The target is TsaE from Gemmatimonadota, a small ATPase that helps make the tRNA modification threonylcarbamoyladenosine. The site is built around a glycine-rich loop and the helix that follows it, with exposed hydrophobic side chains and several lysines and arginines nearby.

The target sequence: MIRPLTQAELEAEGVALGRSLPPGTLLTFEGELGAGKTTFIKAIARGLGVAAATSPTYALVHRYRARRGPVFHLDCFRLRAPDEAADLDWEGLLGEGDAILVEWPERAGAWLPQPARRFRLHHLPDADRRGLEIV

The starting design, an 82-residue helical minibinder: MSKKERVKAIMSDPNRREYFRLLREGDVDGAVAFARRLMRQYRVNVDDALEVLSYMFYENREEAGGERGERVLDAVSRRLNQ

The two are predicted to dock like this:
Amino acid sequence: MIRPLTQAELEAEGVALGRSLPPGTLLTFEGELGAGKTTFIKAIARGLGVAAATSPTYALVHRYRARRGPVFHLDCFRLRAPDEAADLDWEGLLGEGDAILVEWPERAGAWLPQPARRFRLHHLPDADRRGLEIV
Amino acid sequence: MSKKERVKAIMSDPNRREYFRLLREGDVDGAVAFARRLMRQYRVNVDDALEVLSYMFYENREEAGGERGERVLDAVSRRLNQ
Repeated sequence: MIRPLTQAELEAEGVALGRSLPPGTLLTFEGELGAGKTTFIKAIARGLGVAAATSPTYALVHRYRARRGPVFHLDCFRLRAPDEAADLDWEGLLGEGDAILVEWPERAGAWLPQPARRFRLHHLPDADRRGLEIV
Repeated sequence: MSKKERVKAIMSDPNRREYFRLLREGDVDGAVAFARRLMRQYRVNVDDALEVLSYMFYENREEAGGERGERVLDAVSRRLNQ
């Protein structure tokens, strides 16, 4: 089921999800360019207690400091091929991370660990809304 | 104009040429200003703008200045997320 949400509603949803997320949870976020994936991810991170400050370096793995432990945001779009995902220390990320938020999971192929939840963001005809789907 | 159409328009040839030039020149201040203009002109938030700019860069790494361009994009992302 696709839920139509404004940006503010998507952000509120993300913050609420982050506040209730069990430690060590891996989530994935699929969808077209500009459909709201990063906005939702940042909102989830805020709910986990991540401050607004960001890493000064754009990298495959973004590490954010948070109260219960680090929050990792992986932007798999940077992968040239799924084989590069094999070089990631997935076991280490899962063992250390309070949450692992994976954007563009399809770019990681078979190397991606099984997510607790898969989200998909959709463009909708109403330009002020995007669709949120739990796959 | 739908959000999807506005996102596509960000990737138009004039925008692409200006963006890649700024990246190749190492012009962080110019690239930040450019990104802010795109956000205003196309009514997209910072997250969507950065996603589109990142997509354009990674699909065209060599033309967009390689490692130098990537460092500029990283700086833009940091500046816009303050």

All complexes here are computer models, and the binding outcomes drawn from them are predictions, not measurements. Each step makes one or more replacements in the baseline, the best binder design so far.

Step 1 combines V7F, N45D and N81E, and predicted binding is weaker. The phenylalanine keeps valine's contact with target L33 and also reaches G34. However, binder N45 had hydrogen bonded to target Q7 and T39, and D45 finds no steady partner. E81 likewise gives up the hydrogen bond from N81 to target K42, despite its complementary charge. The lost polar contacts are a plausible cause, though no single replacement can be blamed.

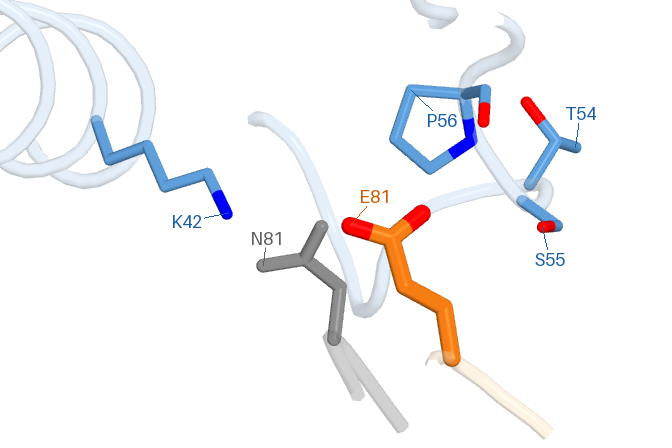
Binder N81E beside target K42, T54, S55 and P56, with the old side chain in gray, the new one in orange and target residues in blue. Each close-up shows one of several predicted models, with close polar atoms joined by dashes; the text follows the consensus of the predictions, so the two can differ.

Step 2 tries N81I alone, for a predicted loss. The asparagine hydrogen bonded to target K42 and rested against T54, whereas isoleucine, which has no polar group, only grazes K42. Binder N45 and D47 also lose their hydrogen bonds to target T39, suggesting that N81 helps seat this whole polar patch.

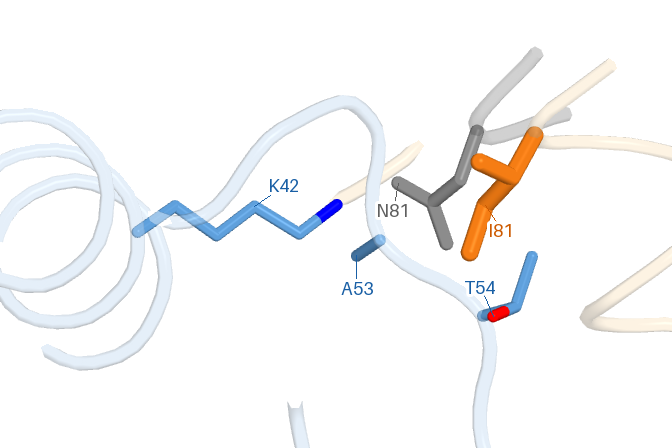
Binder N81I with target K42, A53 and T54.

In step 3, K3L, R17E and R78V leave predicted binding about the same, so the baseline stays. Leucine keeps the contact with target H123 and removes a positive charge near target R130, but it cannot make lysine's hydrogen bond to the backbone of target G34. Those effects may cancel. Binder position 17 has no steady contact either way, and V78 settles against target P56.

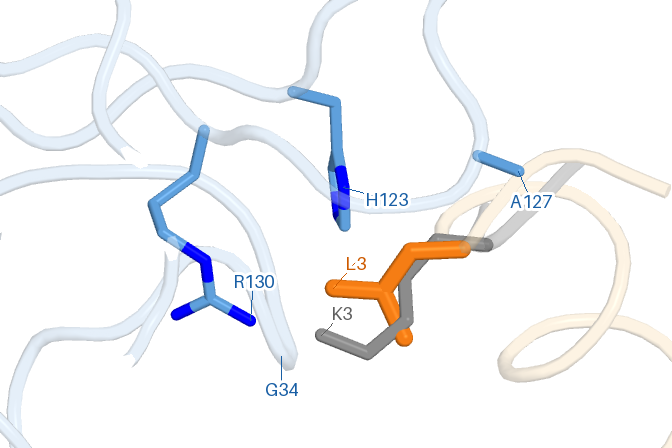
Binder K3L with target G34, H123, A127 and R130.

Step 4 pairs V7S with R78V and is predicted to weaken binding sharply. Binder V7 lay against target L33, which the small, polar serine hardly reaches, and V78 has no steady partner here. The hydrogen bond from binder K3 to target G34 also disappears. Since R78V was part of the neutral step 3, suspicion falls on the loss of hydrophobic cover for L33.

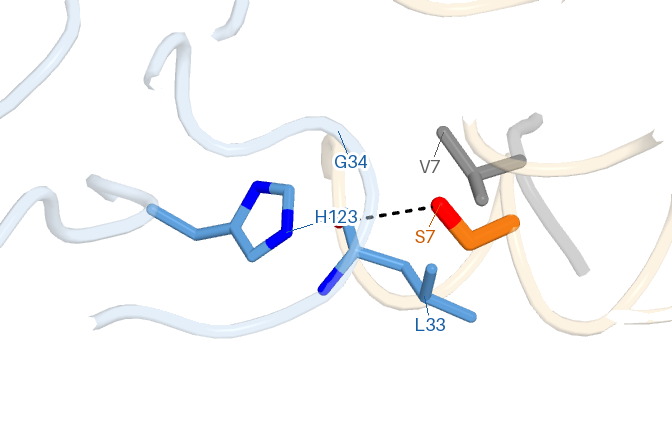
Binder V7S with target L33, G34 and H123.

D48H, in step 5, brings a large predicted loss. The aspartate sat against target G34 in the glycine-rich loop. With histidine, the binder cannot be placed reliably on the target, so there are no new contacts to compare. A bulky ring may fit poorly so close to a backbone, and loops of this kind commonly welcome negative charge.

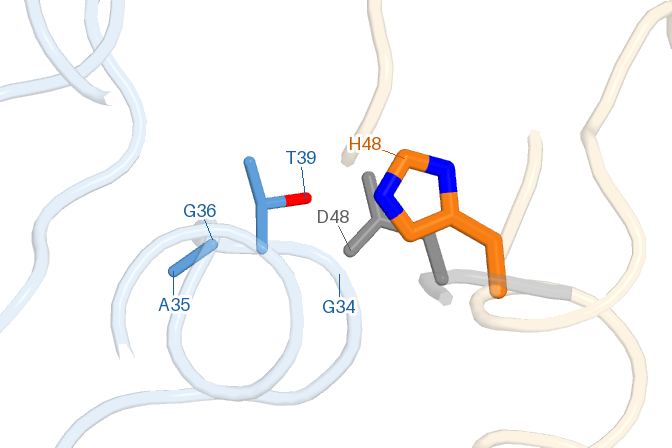
Binder D48H with target G34, A35, G36 and T39.

Step 6 makes S77H, which is predicted to strengthen binding and joins the baseline. Neither serine nor histidine touches the target steadily. Binder E51 gains a hydrogen bond to the backbone of target G34, but that bond also appeared in steps 1, 2 and 4, so the contacts do not really explain the gain.

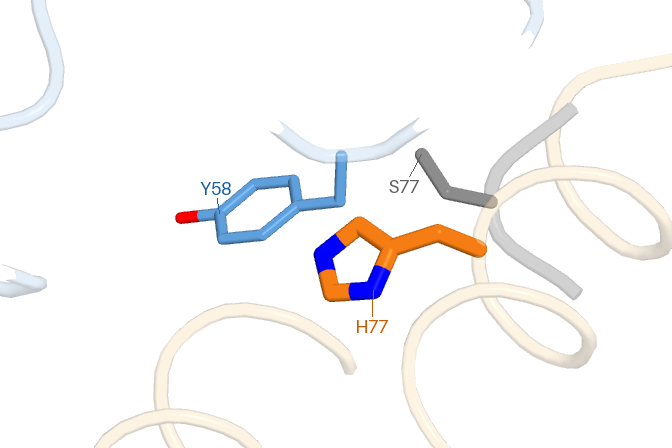
Binder S77H with target Y58.

With N45L, R61Q and H77N in step 7, predicted binding is much weaker. Leucine still touches target Q7 but cannot reproduce asparagine's hydrogen bonds to Q7 and T39. Glutamine at 61 removes a like charge near target R80, along with most of the contact there. N77, like the histidine, has no steady partner. Any of the three could contribute, though the loss at position 45 echoes step 1.

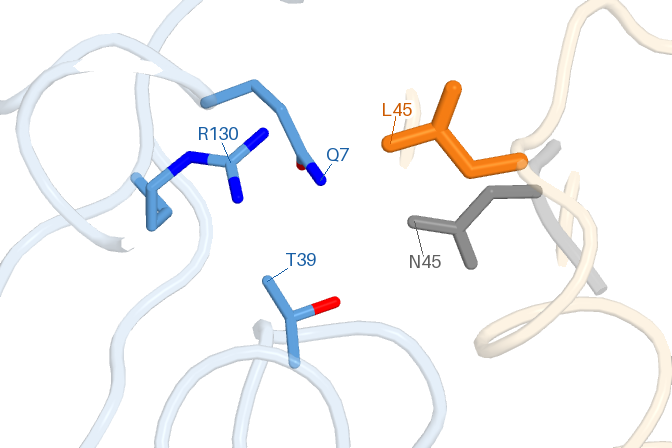
Binder N45L with target Q7, T39 and R130.

Step 8 introduces Y55L and H77Y, and the result is a predicted loss. Leucine touches target L33 and F77 just as tyrosine did, but neighboring binder Y58 loses its hold on F77. The new Y77 reaches target H62. A smaller side chain at 55 may support the hydrophobic cluster less well, although its effect cannot be separated from the removal of binder H77.

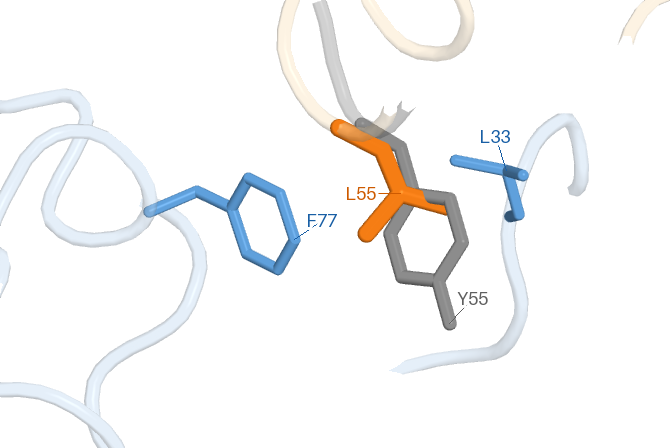
Binder Y55L with target L33 and F77.

Together, R6M, S54V and H77W in step 9 are predicted to weaken binding. Each adds contact: M6 with target A127, V54 with target Y58, and W77 with target T57 and Y58, plus a hydrogen bond to the backbone of target S55. Meanwhile, binder K3 loses its hydrogen bond to target G34, and binder E59 its salt bridge to target R107. The added packing may come at the expense of more useful polar contacts.

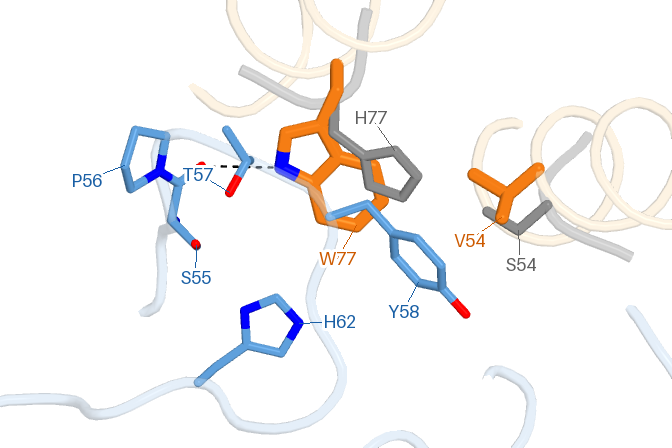
Binder H77W and S54V with target S55, P56, T57, Y58 and H62.

Step 10 tests H77F by itself, and predicted binding is weaker. Phenylalanine only brushes target P56 and R78, while binder D74 gains a hydrogen bond to the backbone of target Y58. Nothing in these contacts accounts for the loss. Histidine may simply suit a partly exposed position better than a wholly nonpolar ring.

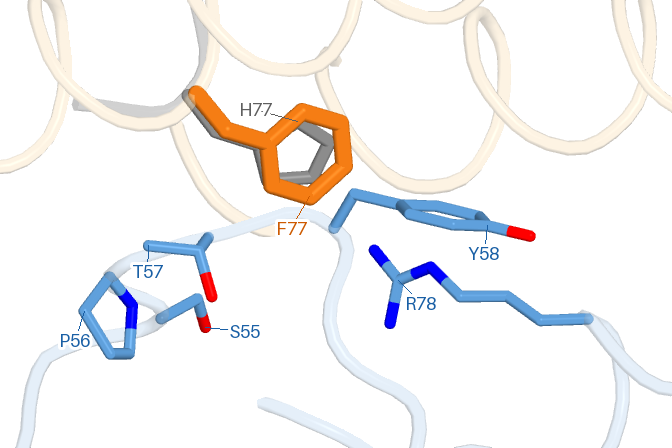
Binder H77F with target S55, P56, T57, Y58 and R78.

Step 11, D47T, produces a steep predicted loss. The aspartate nestled against target T38, T39 and K42, with a hydrogen bond to T39 and a salt bridge to K42. Threonine touches T38 and hydrogen bonds to K42, but has no charge to pair with it. Binder N45 also loses its bonds to target Q7 and T39, and binder D48 leaves target G34. The carboxylate at 47 appears to anchor its neighbors too.

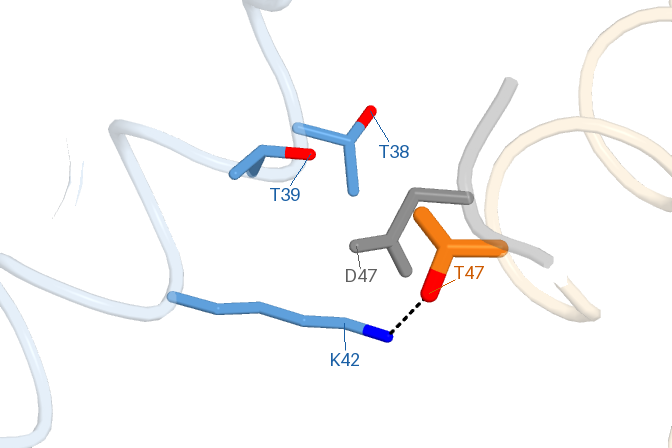
Binder D47T with target T38, T39 and K42.

Step 12 isolates R78V, and predicted binding is essentially unchanged, so the baseline keeps its arginine. Both side chains lean on target P56, which suggests that this contact needs neither the length nor the charge of arginine. The result also strengthens the case against V7S in step 4.

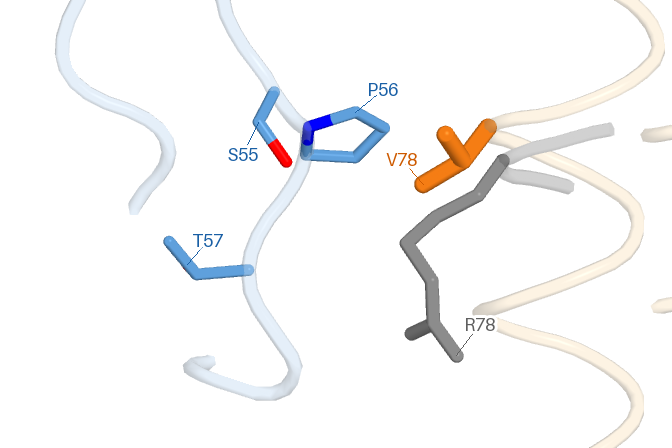
Binder R78V with target S55, P56 and T57.

In step 13, D47Y and H77W give a predicted loss. Tyrosine still covers target T38, T39 and K42, and tryptophan joins it at T38. Gone are aspartate's hydrogen bond and salt bridge, as well as the bond from binder E51 to target G34. Both replacements may matter, but alongside step 11 this suggests that filling the space at 47 is no substitute for the charge.

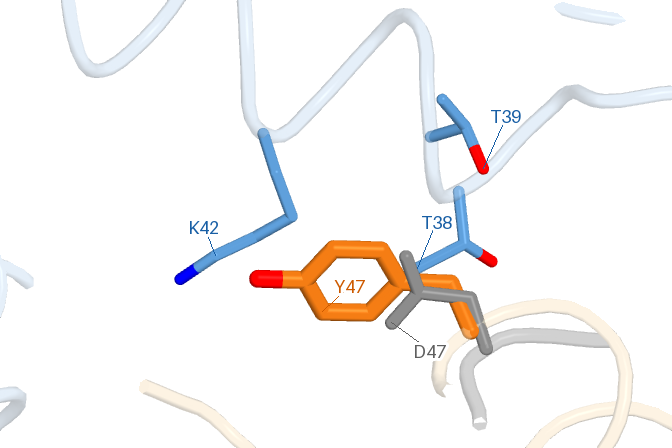
Binder D47Y with target T38, T39 and K42.

Step 14 combines K3Q and Y19H; predicted binding is stronger, and both enter the baseline. Glutamine keeps the hydrogen bond to target G34 and the contact with H123, without placing a positive charge near target R130. That arginine now forms a salt bridge with binder D48. Unlike leucine in step 3, glutamine can relieve the repulsion while preserving the bond. Binder position 19 makes no steady contact before or after, but Y19H could still contribute indirectly.

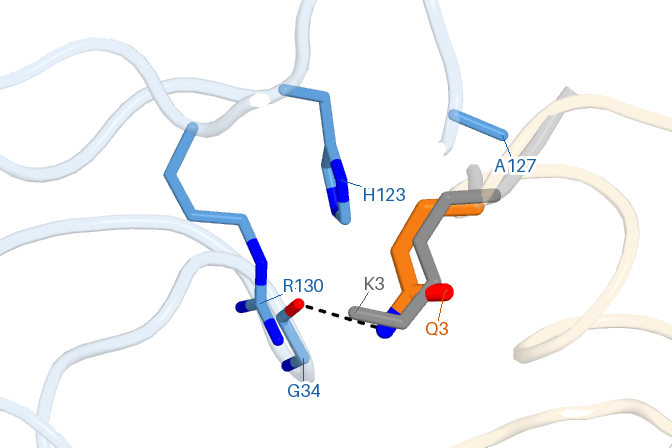
Binder K3Q with target G34, H123, A127 and R130.

Q3E, in step 15, is predicted to weaken binding greatly. Glutamate forms a salt bridge with target R130, hydrogen bonds to H123 and touches A127, yet the bond to the backbone of target G34 is lost. Lysine and glutamine can donate a hydrogen bond, while a carboxylate cannot. Leucine also lacked that bond with no evident cost, so the charge probably matters as well, perhaps by competing with binder D48 for R130.

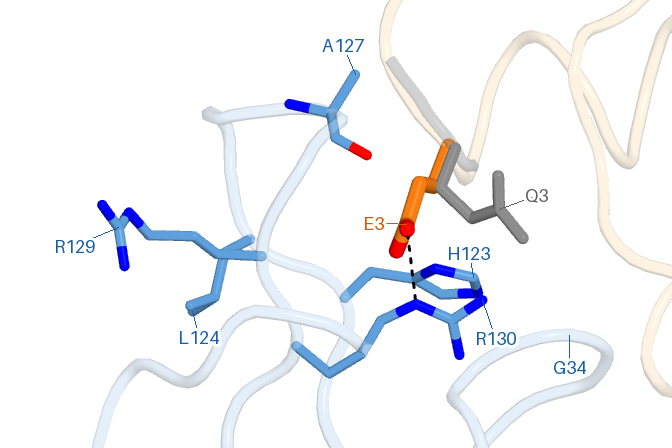
Binder Q3E with target G34, H123, A127 and R130.

Step 16 makes K4R, D13E and R78V, for a predicted gain that carries all three into the baseline. R4 keeps lysine's salt bridge to target E32 and its contact with H123. Binder position 13 stays clear of the target, and V78 drops a glancing contact with target P56. Arginine's broad, flat charged group may fit E32 and H123 better, but the contacts do not reveal which replacement helps.

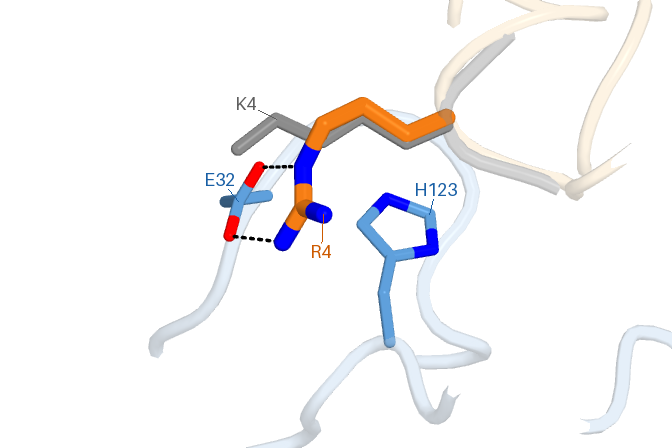
Binder K4R with target E32 and H123.

With M1S in step 17, predicted binding is weaker. Both residues merely skim target A127. Far along the chain, binder R61 loses its hydrogen bond to the backbone of target R78, but there is no clear local explanation.

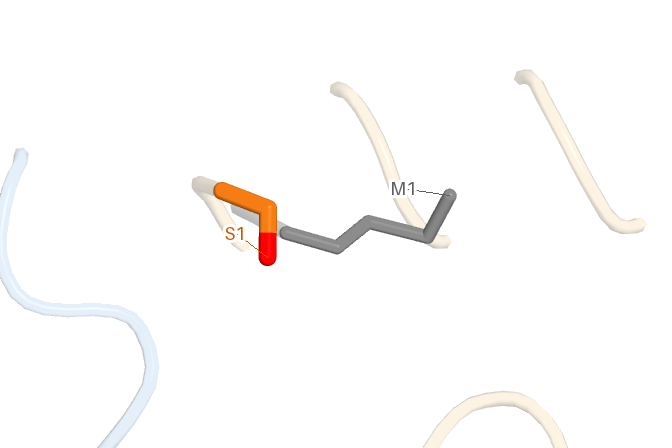
Binder M1S, with no target residue close enough to be drawn.

The best design is therefore the baseline from step 16, which carries K3Q, K4R, D13E, Y19H, S77H and R78V. Its predicted binding is much stronger than that of the starting design, and its interface is modeled with confidence.

Its sequence: MSQRERVKAIMSEPNRREHFRLLREGDVDGAVAFARRLMRQYRVNVDDALEVLSYMFYENREEAGGERGERVLDAVHVRLNQ

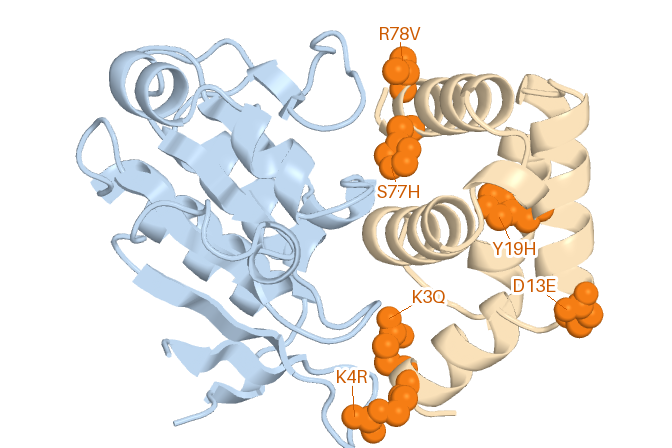
The whole final complex, with the target in pale blue, the binder in pale orange and the side chains that differ from the start as orange spheres.

The predictions favor a binder that brings acidic side chains to the target's glycine-rich loop and the basic residues around it. Binder D47 pairs with target K42, D48 sits against G34 and pairs with R130, and E51 pairs with K37. Neutral amides suit the edges of this patch: binder N45 for target Q7 and T39, N81 for K42, and Q3 for the G34 backbone. A positive side chain at binder position 4 meets target E32.

They also favor hydrophobic cover for target L33 and F77, supplied by binder V7, M11, Y55 and Y58. Beyond that cluster, binder E59 pairs with target R107, and binder E70 and D74 with target R78. These three acids, like M11, E51 and Y58, are never replaced, so their roles rest on modeled contacts alone. Histidine is the preferred residue among those tried at binder position 77, for reasons that remain unclear.

The changes to avoid in the binder, by these predictions, are removing the aspartate at 47 or 48, placing an acid at 3, and probably putting a small polar residue at 7 or giving up the asparagine at 45 or 81. Extra packing or a new salt bridge tends not to pay when it costs the existing hydrogen bonds around the target's loop.